The target is a DUF2795 domain-containing protein from Saccharopolyspora.

Target sequence: MSGPPRGELLRLLSGVDYPATKQQIHEKLVAQGAPPACLAALEDLPEGTYVEPDTALQAIPYQSG

Starting antibody Fv (each chain numbered sequentially, with H: for heavy, L: for light and no prefix for the target): VH: EVQLVQSGAEVKKPGSSVKVSCKASGGSFSSDAYSWVRQAPGQGLEWMGGIIPVLGTTNYAQKFQGRVTITADESTSTAYMELSSLRSEDTAVYYCARKELSTPLLGKDSWGQGTLVTVSS VL: NFMLTQPHSVSESPGKTVTISCTRSSGNIGGRSVYWYQQRPGSAPTTVIYRNSYRPSGVPDRFSGSIDSSSNSASLTISGLKTEDEADYYCQSSDSSRRVRVFGGGTKLTVL

Predicted starting complex, target first:
Amino acid sequence: MSGPPRGELLRLLSGVDYPATKQQIHEKLVAQGAPPACLAALEDLPEGTYVEPDTALQAIPYQSG
Amino acid sequence: EVQLVQSGAEVKKPGSSVKVSCKASGGSFSSDAYSWVRQAPGQGLEWMGGIIPVLGTTNYAQKFQGRVTITADESTSTAYMELSSLRSEDTAVYYCARKELSTPLLGKDSWGQGTLVTVSS
Amino acid sequence: NFMLTQPHSVSESPGKTVTISCTRSSGNIGGRSVYWYQQRPGSAPTTVIYRNSYRPSGVPDRFSGSIDSSSNSASLTISGLKTEDEADYYCQSSDSSRRVRVFGGGTKLTVL
């Protein structure tokens, strides 16, 4: 298993108030009780500010590991 | 506060193996990243590999590929590093390091106290 | 693969400011997080900067980290130098795939 399902990540990322930094995204997902595997996947999100959930999801290098 | 306590110093003969343990207390063991880093006498820090237990992923530096095995035991909150086919050049202090991935402040890390492994005949 | 290059040593007087550079040989320095570690003789490393510019609890705000994309480097800046800051300092980053982590060669800071 190379990471959590992208649909689950998108649902969680859609609950974030954009624009949001990597740190703000992480904090929101922790506060929402996101599964540990989803939180671990955020480690690979590049630093920066994201304007919508699809952009954040696409920035996570799932299969390139 | 998360604390990492490593197993004690070891003296090994060339050609043997060593397994160093790193017990984590506090925090959530399986959802964090654990790395192993060594430092030969008078030298800098060298990353060997790491594990993220919840993802089931391990990564190794190419230099150690085939000689190092990193594992985790969730029931004891302990990470392990085993290095085989030891040579005198493997004499070093071996550190574990933990990166927090599930707490509100992403990526905060901490280090174990180090384990001296001496390889001599 | 890439390397992180640090000066071998730097020195400065108490109360002054030093900057320790960490130059990445290939790939973009800003593409992956940079960490900075302090190591006093005989001790384990401790983290002074994580994820480019964040300070752990207990690290004085006179320690700061920054990224300079034009020189492809990261910097650790220590202002108001104290004799207790005398230590070895290492930067660390990862490749684009996050499969490999790399440390810089380390910098010996002397406070004279």

All structures and outcomes here are computational predictions, and none has been tested by experiment.

Trial 1 makes the substitution L:R51N, which is predicted to be harmless. In CDR-L2, L:R51 forms a salt bridge with E47 and a hydrogen bond with Q23, but also lies near the like charge of K22. Asparagine only grazes Q23 and E47, while new contacts appear elsewhere, including a backbone hydrogen bond between L:G31 and E47. These gains and the relief of repulsion may offset the lost bonds. The starting design remains the template, the best design so far, on which each trial is built.

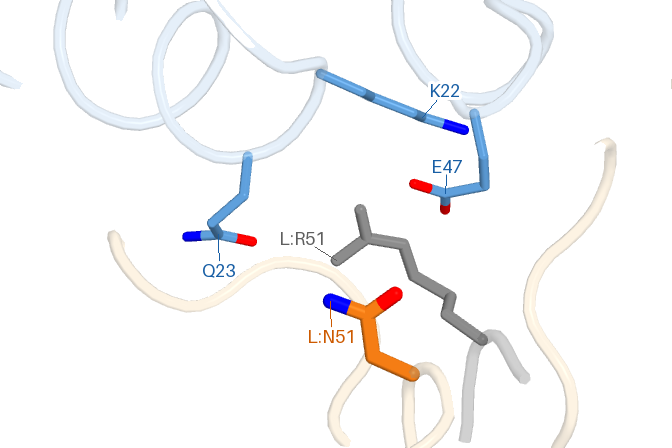
L:R51N beside target K22, Q23 and E47, with the old side chain gray, the new one orange and target residues blue. In every panel, a dashed line is a polar contact in that particular model; a bond that most other predictions lack is treated as absent in the text.

In trial 2, H:L55I + H:L106Q is predicted to weaken binding greatly. H:L55 in CDR-H2 rests on A37 and A40, while H:L106 in CDR-H3 lies against K22 and H26 and makes a backbone hydrogen bond to Q23. The variant cannot be placed reliably on the target. Altered branching at one position or added polarity at the other could spoil the packing.

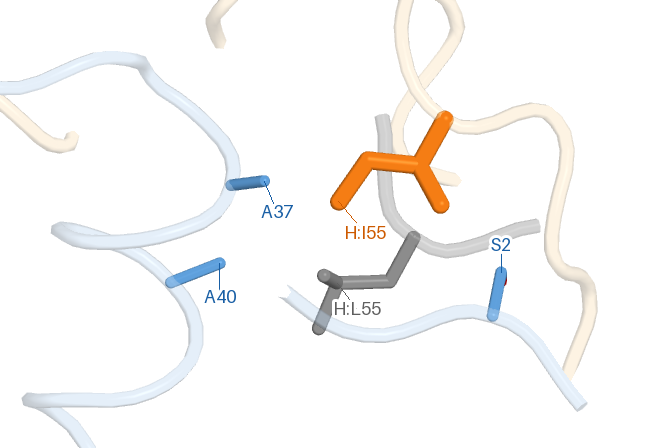
H:L55I with target S2, A37 and A40.

Trial 3 tries H:L101F + H:P104K, a pair predicted to be harmful. H:L101 fits against A40 and E43, and H:P104 meets V30 and has a backbone hydrogen bond to Q23. No dependable bound structure emerges, so the cause is uncertain: the ring may be too bulky, or CDR-H3 may accommodate lysine poorly.

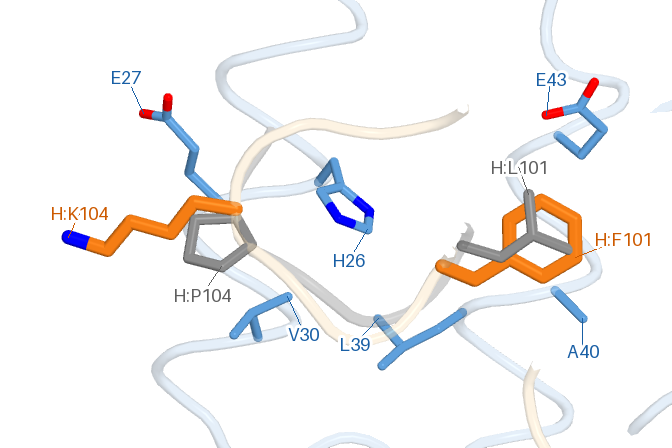
H:L101F + H:P104K among target H26, E27, V30, L39, A40 and E43.

H:I52E + H:T103V, in trial 4, is predicted to weaken binding. In the template, H:I52 just brushes A40 and H:T103 makes a backbone hydrogen bond to H26. The new contacts cannot be read with confidence. Glutamate may be repelled by the acidic E43 and D44, although its effect cannot be separated from that of the valine.

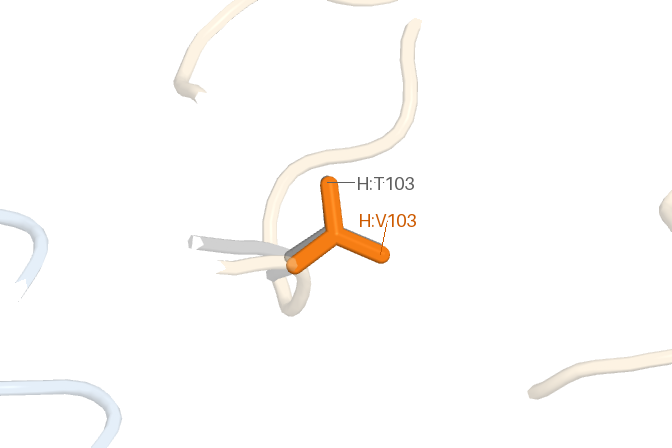
H:T103V, with no target residue near enough to be drawn.

Trial 5 combines H:L101Q + H:P104M and is predicted to be very harmful. The variant has no convincing placement on the target. Glutamine brings a polar amide to the spot where leucine covers A40, and methionine lifts the backbone restraint of the proline beside V30. Either could unsettle the loop.

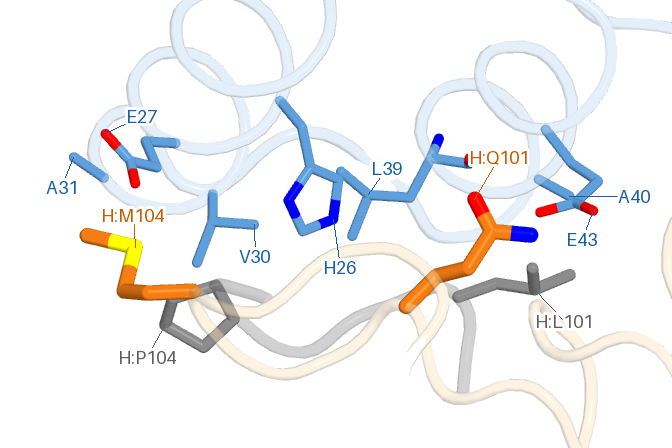
H:L101Q + H:P104M near target H26, V30, L39, A40 and E43.

Trial 6 tests H:L106S alone, and binding is predicted to weaken sharply. Serine is probably too short and polar to replace leucine against the H26 ring and the hydrocarbon stem of K22, and the modelled complex becomes unreliable. Since serine retains the backbone groups needed to bond with Q23, this single substitution points to the importance of the side chain.

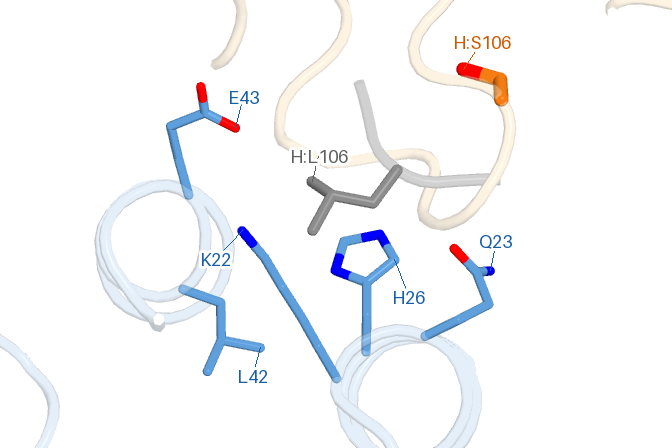
H:L106S laid onto the template's pose, with target K22, Q23, H26, L42 and E43.

In trial 7, L:G31L is predicted to leave binding about the same. This CDR-L1 glycine hardly reaches P46, whereas leucine packs against it and gains a backbone-to-backbone hydrogen bond with E47. The contacts do not explain why these additions bring no benefit, and the template keeps its glycine.

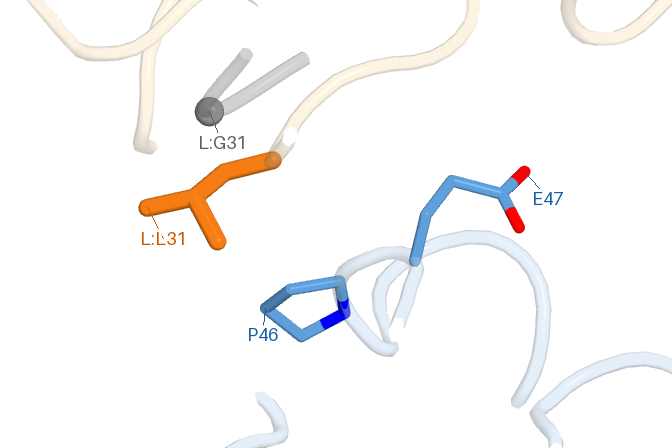
L:G31L next to target P46 and E47.

Trial 8, H:L106G + L:S33R, is predicted to be strongly harmful. Glycine removes the side chain that covers K22 and H26, and arginine replaces a small serine hydrogen-bonded to E47. With no trustworthy complex, it is unclear whether arginine could pair with that glutamate. Trial 6 suggests that losing the leucine would be damaging enough.

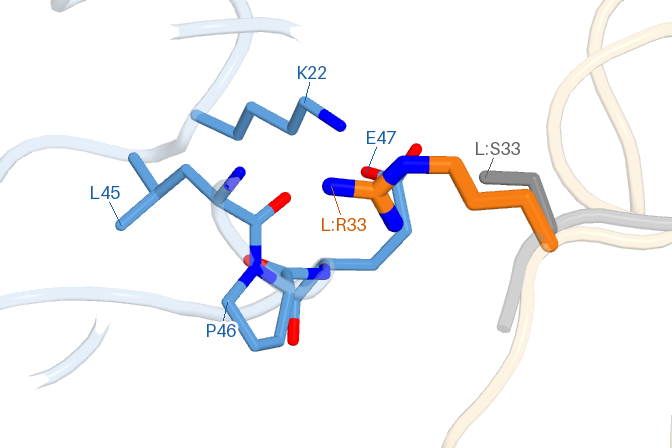
L:S33R laid onto the template's pose, with target K22, L45, P46 and E47.

With H:K99G + L:R51Q in trial 9, binding is predicted to weaken greatly. The pair removes the charges that form salt bridges to E43 and E47, respectively, and the binding arrangement becomes uncertain. Because L:R51 tolerates asparagine, the loss of H:K99 is the likelier cause, through its charge or the flexibility that glycine adds.

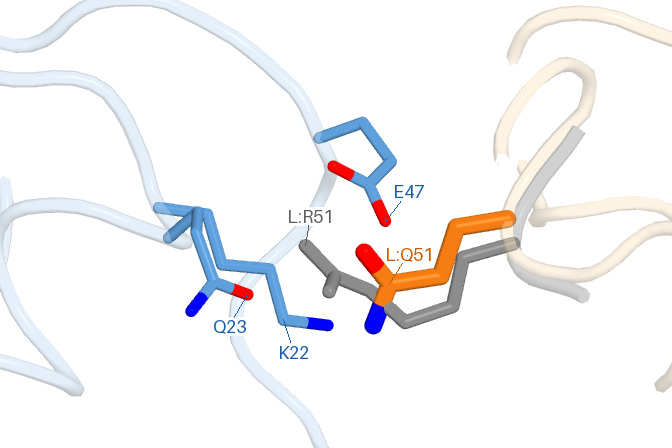
L:R51Q laid onto the template's pose, with target K22, Q23 and E47.

Trial 10 introduces L:R51F + L:S97Q, which is predicted to be harmless. Phenylalanine lies against Q23 and E47 in place of arginine's polar bonds, and neither L:S97 nor its replacement holds a lasting target contact. E47 loses its hydrogen bond from L:S33 but gains a backbone bond with L:G31, while L:R32 comes near the like charge of K22. Again the L:R51 salt bridge seems dispensable, but with no gain the template stays.

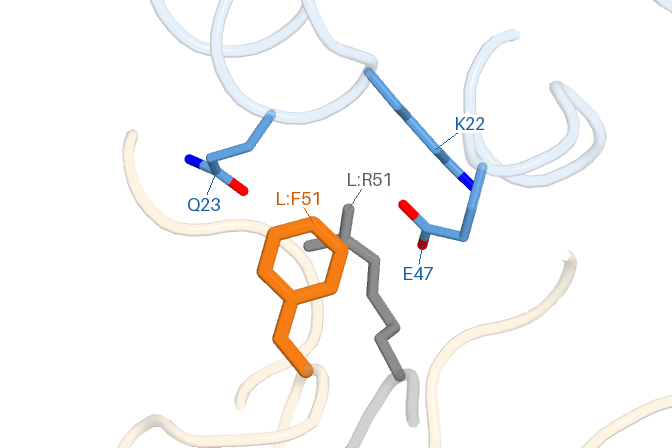
L:R51F with target K22, Q23 and E47.

H:S102E + H:L105I, the pair in trial 11, is predicted to be very harmful. Both original residues touch the target only lightly, H:S102 at H26, V30 and L39, and H:L105 at Q23. Such faint contacts do not explain why the variant lacks a credible bound structure. Glutamate may not fit where serine does, or isoleucine may distort the loop.

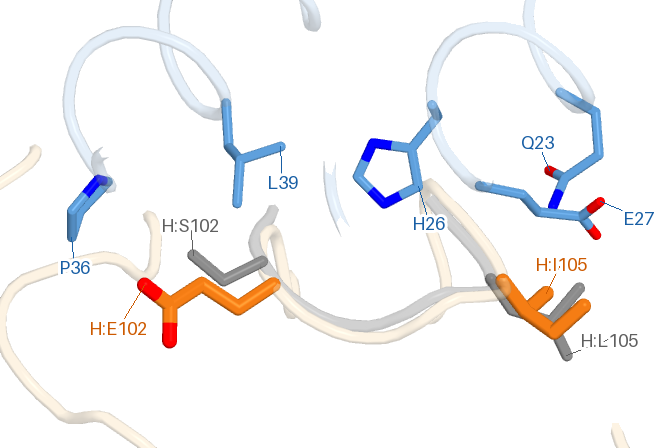
H:S102E + H:L105I near target Q23, H26, E27, P36 and L39.

Trial 12 makes H:L106D + L:Y54Q and is predicted to weaken binding severely. L:Y54 only skims Q23, whereas H:L106 is already known to be sensitive. Aspartate might seem a partner for K22, yet no reliable complex results. This fits a need for nonpolar bulk there, though the tyrosine substitution may contribute.

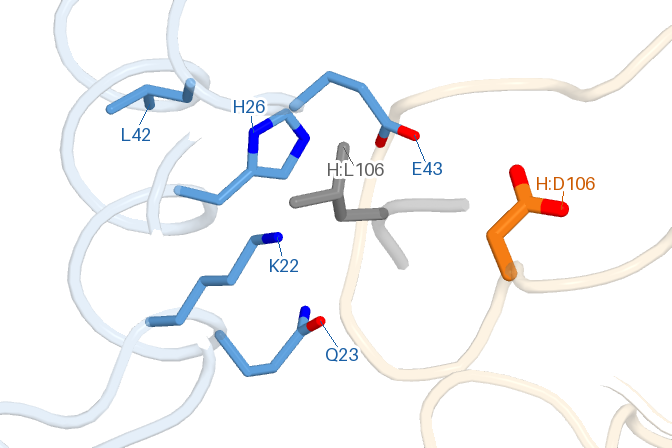
H:L106D laid onto the template's pose, with target K22, Q23, H26, L42 and E43.

In trial 13, H:I52R is predicted to strengthen binding. Where isoleucine scarcely meets A40, the longer arginine reaches E43 and D44 and forms salt bridges with both. Charge complementarity is the likely reason, and it agrees with the poor showing of the pair that puts glutamate here in trial 4. H:I52R joins the template.

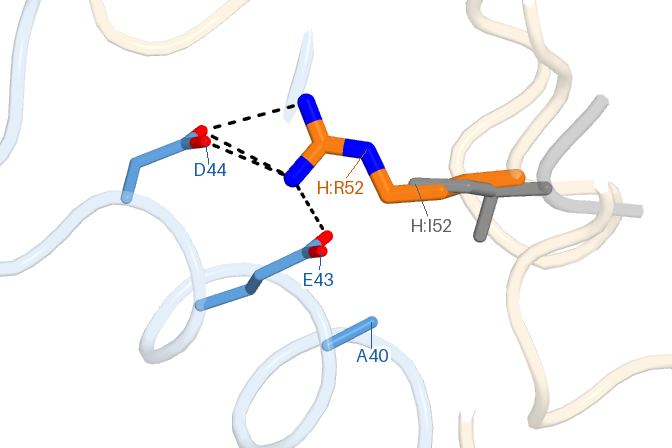
H:I52R with target A40, E43 and D44.

Trial 14 adds H:L55V + H:P104H to this template, a change predicted to be harmful. The shorter valine keeps A37 but no longer covers A40. Histidine preserves the backbone hydrogen bond to Q23 but gives up proline's contact with V30, and H:L106 loses its own backbone bond to Q23. Sparser contact may account for the decline, though neither substitution is tested alone.

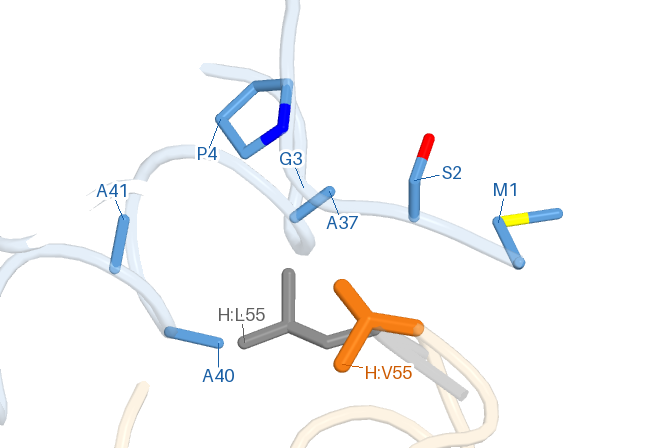
H:L55V near target A37, A40, A41 and residues M1 to P4.

H:L101F by itself, in trial 15, is predicted to weaken binding greatly. Phenylalanine keeps the contacts with A40 and E43, adds L39 and makes a backbone hydrogen bond to H26, while H:P104 parts from V30. These changes do not explain so large a setback. The ring may strain the fit of the loop, which would also be consistent with trial 3.

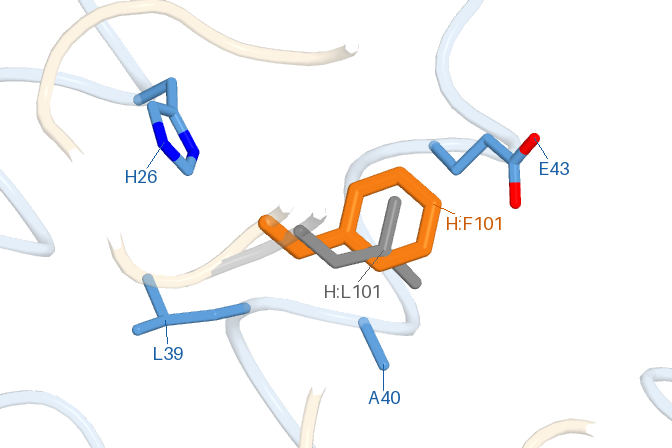
H:L101F with target H26, L39, A40 and E43.

Trial 16 pairs H:P104S + H:L106F, and binding is predicted to strengthen greatly. Phenylalanine retains leucine's contacts with K22 and H26 and extends to L42 and E43. Serine leaves V30 and only brushes Q23, and the backbone hydrogen bonds from both positions to Q23 disappear, as does that from H:T103 to H26. Broader packing by the ring plausibly outweighs these losses, in keeping with the poor results for small or polar replacements of H:L106, but serine may share the credit. Both substitutions enter the template.

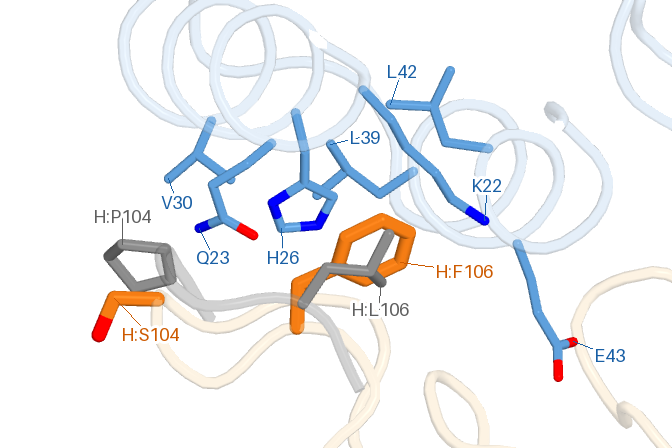
H:P104S + H:L106F among target K22, Q23, H26, V30, L42 and E43.

In trial 17, L:G30K + L:R98P is predicted to be helpful. In the template, L:R98 of CDR-L3 lies against D44 and P46 and hydrogen-bonds to the D44 backbone. Proline makes no persistent target contact, nor does L:G30 or the lysine replacing it, but L:S96 now settles against D44 and P61. The benefit may be indirect, with proline reshaping the loop or lysine adding distant attraction to an acidic surface. Both substitutions are kept.

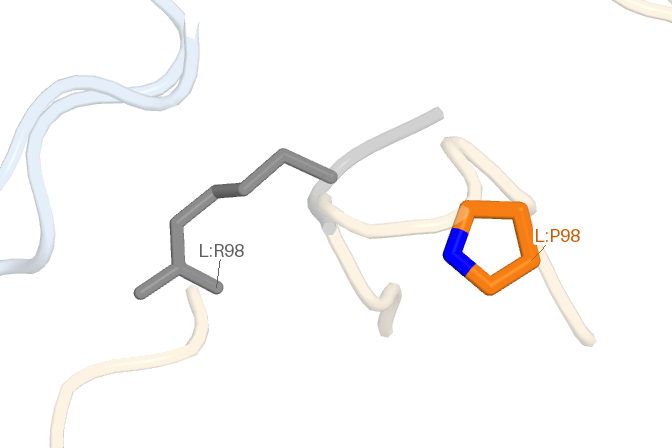
L:R98P, with the old binder laid onto the new pose and no target residue close enough to be drawn.

The best design overall carries H:I52R + H:P104S + H:L106F + L:G30K + L:R98P. Its interface is modelled with confidence, and it is predicted to bind far better than the starting design.

Final sequence: VH: EVQLVQSGAEVKKPGSSVKVSCKASGGSFSSDAYSWVRQAPGQGLEWMGGIRPVLGTTNYAQKFQGRVTITADESTSTAYMELSSLRSEDTAVYYCARKELSTSLFGKDSWGQGTLVTVSS VL: NFMLTQPHSVSESPGKTVTISCTRSSGNIKGRSVYWYQQRPGSAPTTVIYRNSYRPSGVPDRFSGSIDSSSNSASLTISGLKTEDEADYYCQSSDSSPRVRVFGGGTKLTVL

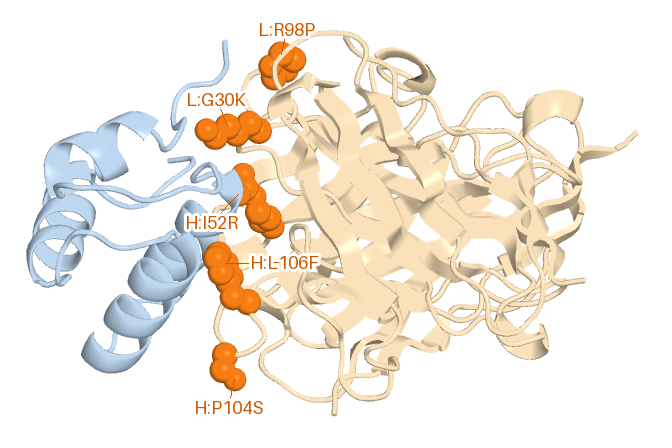
The whole final complex, with the target pale blue, the binder pale orange and side chains that differ from the start as orange spheres.

Against this target, the predictions favor positive charge around E43 and D44, with well-fitted nonpolar side chains alongside. In the final model, H:R52 and L:R99 form salt bridges with both acids, and H:K99 and L:R101 also pair with E43. A large hydrophobic residue such as H:F106 suits the surface formed by K22, H26, L42 and E43. Leucine is the favored choice among those tried at H:L101 and H:L55, both against A40, while H:V54 covers P36 and A37. The edge near Q23, P46 and E47 is more forgiving, accepting replacements of L:R51 and L:G31 with little predicted change.

The predictions argue most directly against serine in place of H:F106 and phenylalanine in place of H:L101. Paired substitutions also caution against other small or polar residues at H:F106, acidic residues at H:R52 or H:S102, and removal of H:K99. Added contacts alone are a poor guide, since phenylalanine touches more of the target at both CDR-H3 positions tried, yet the two variants have opposite predicted outcomes.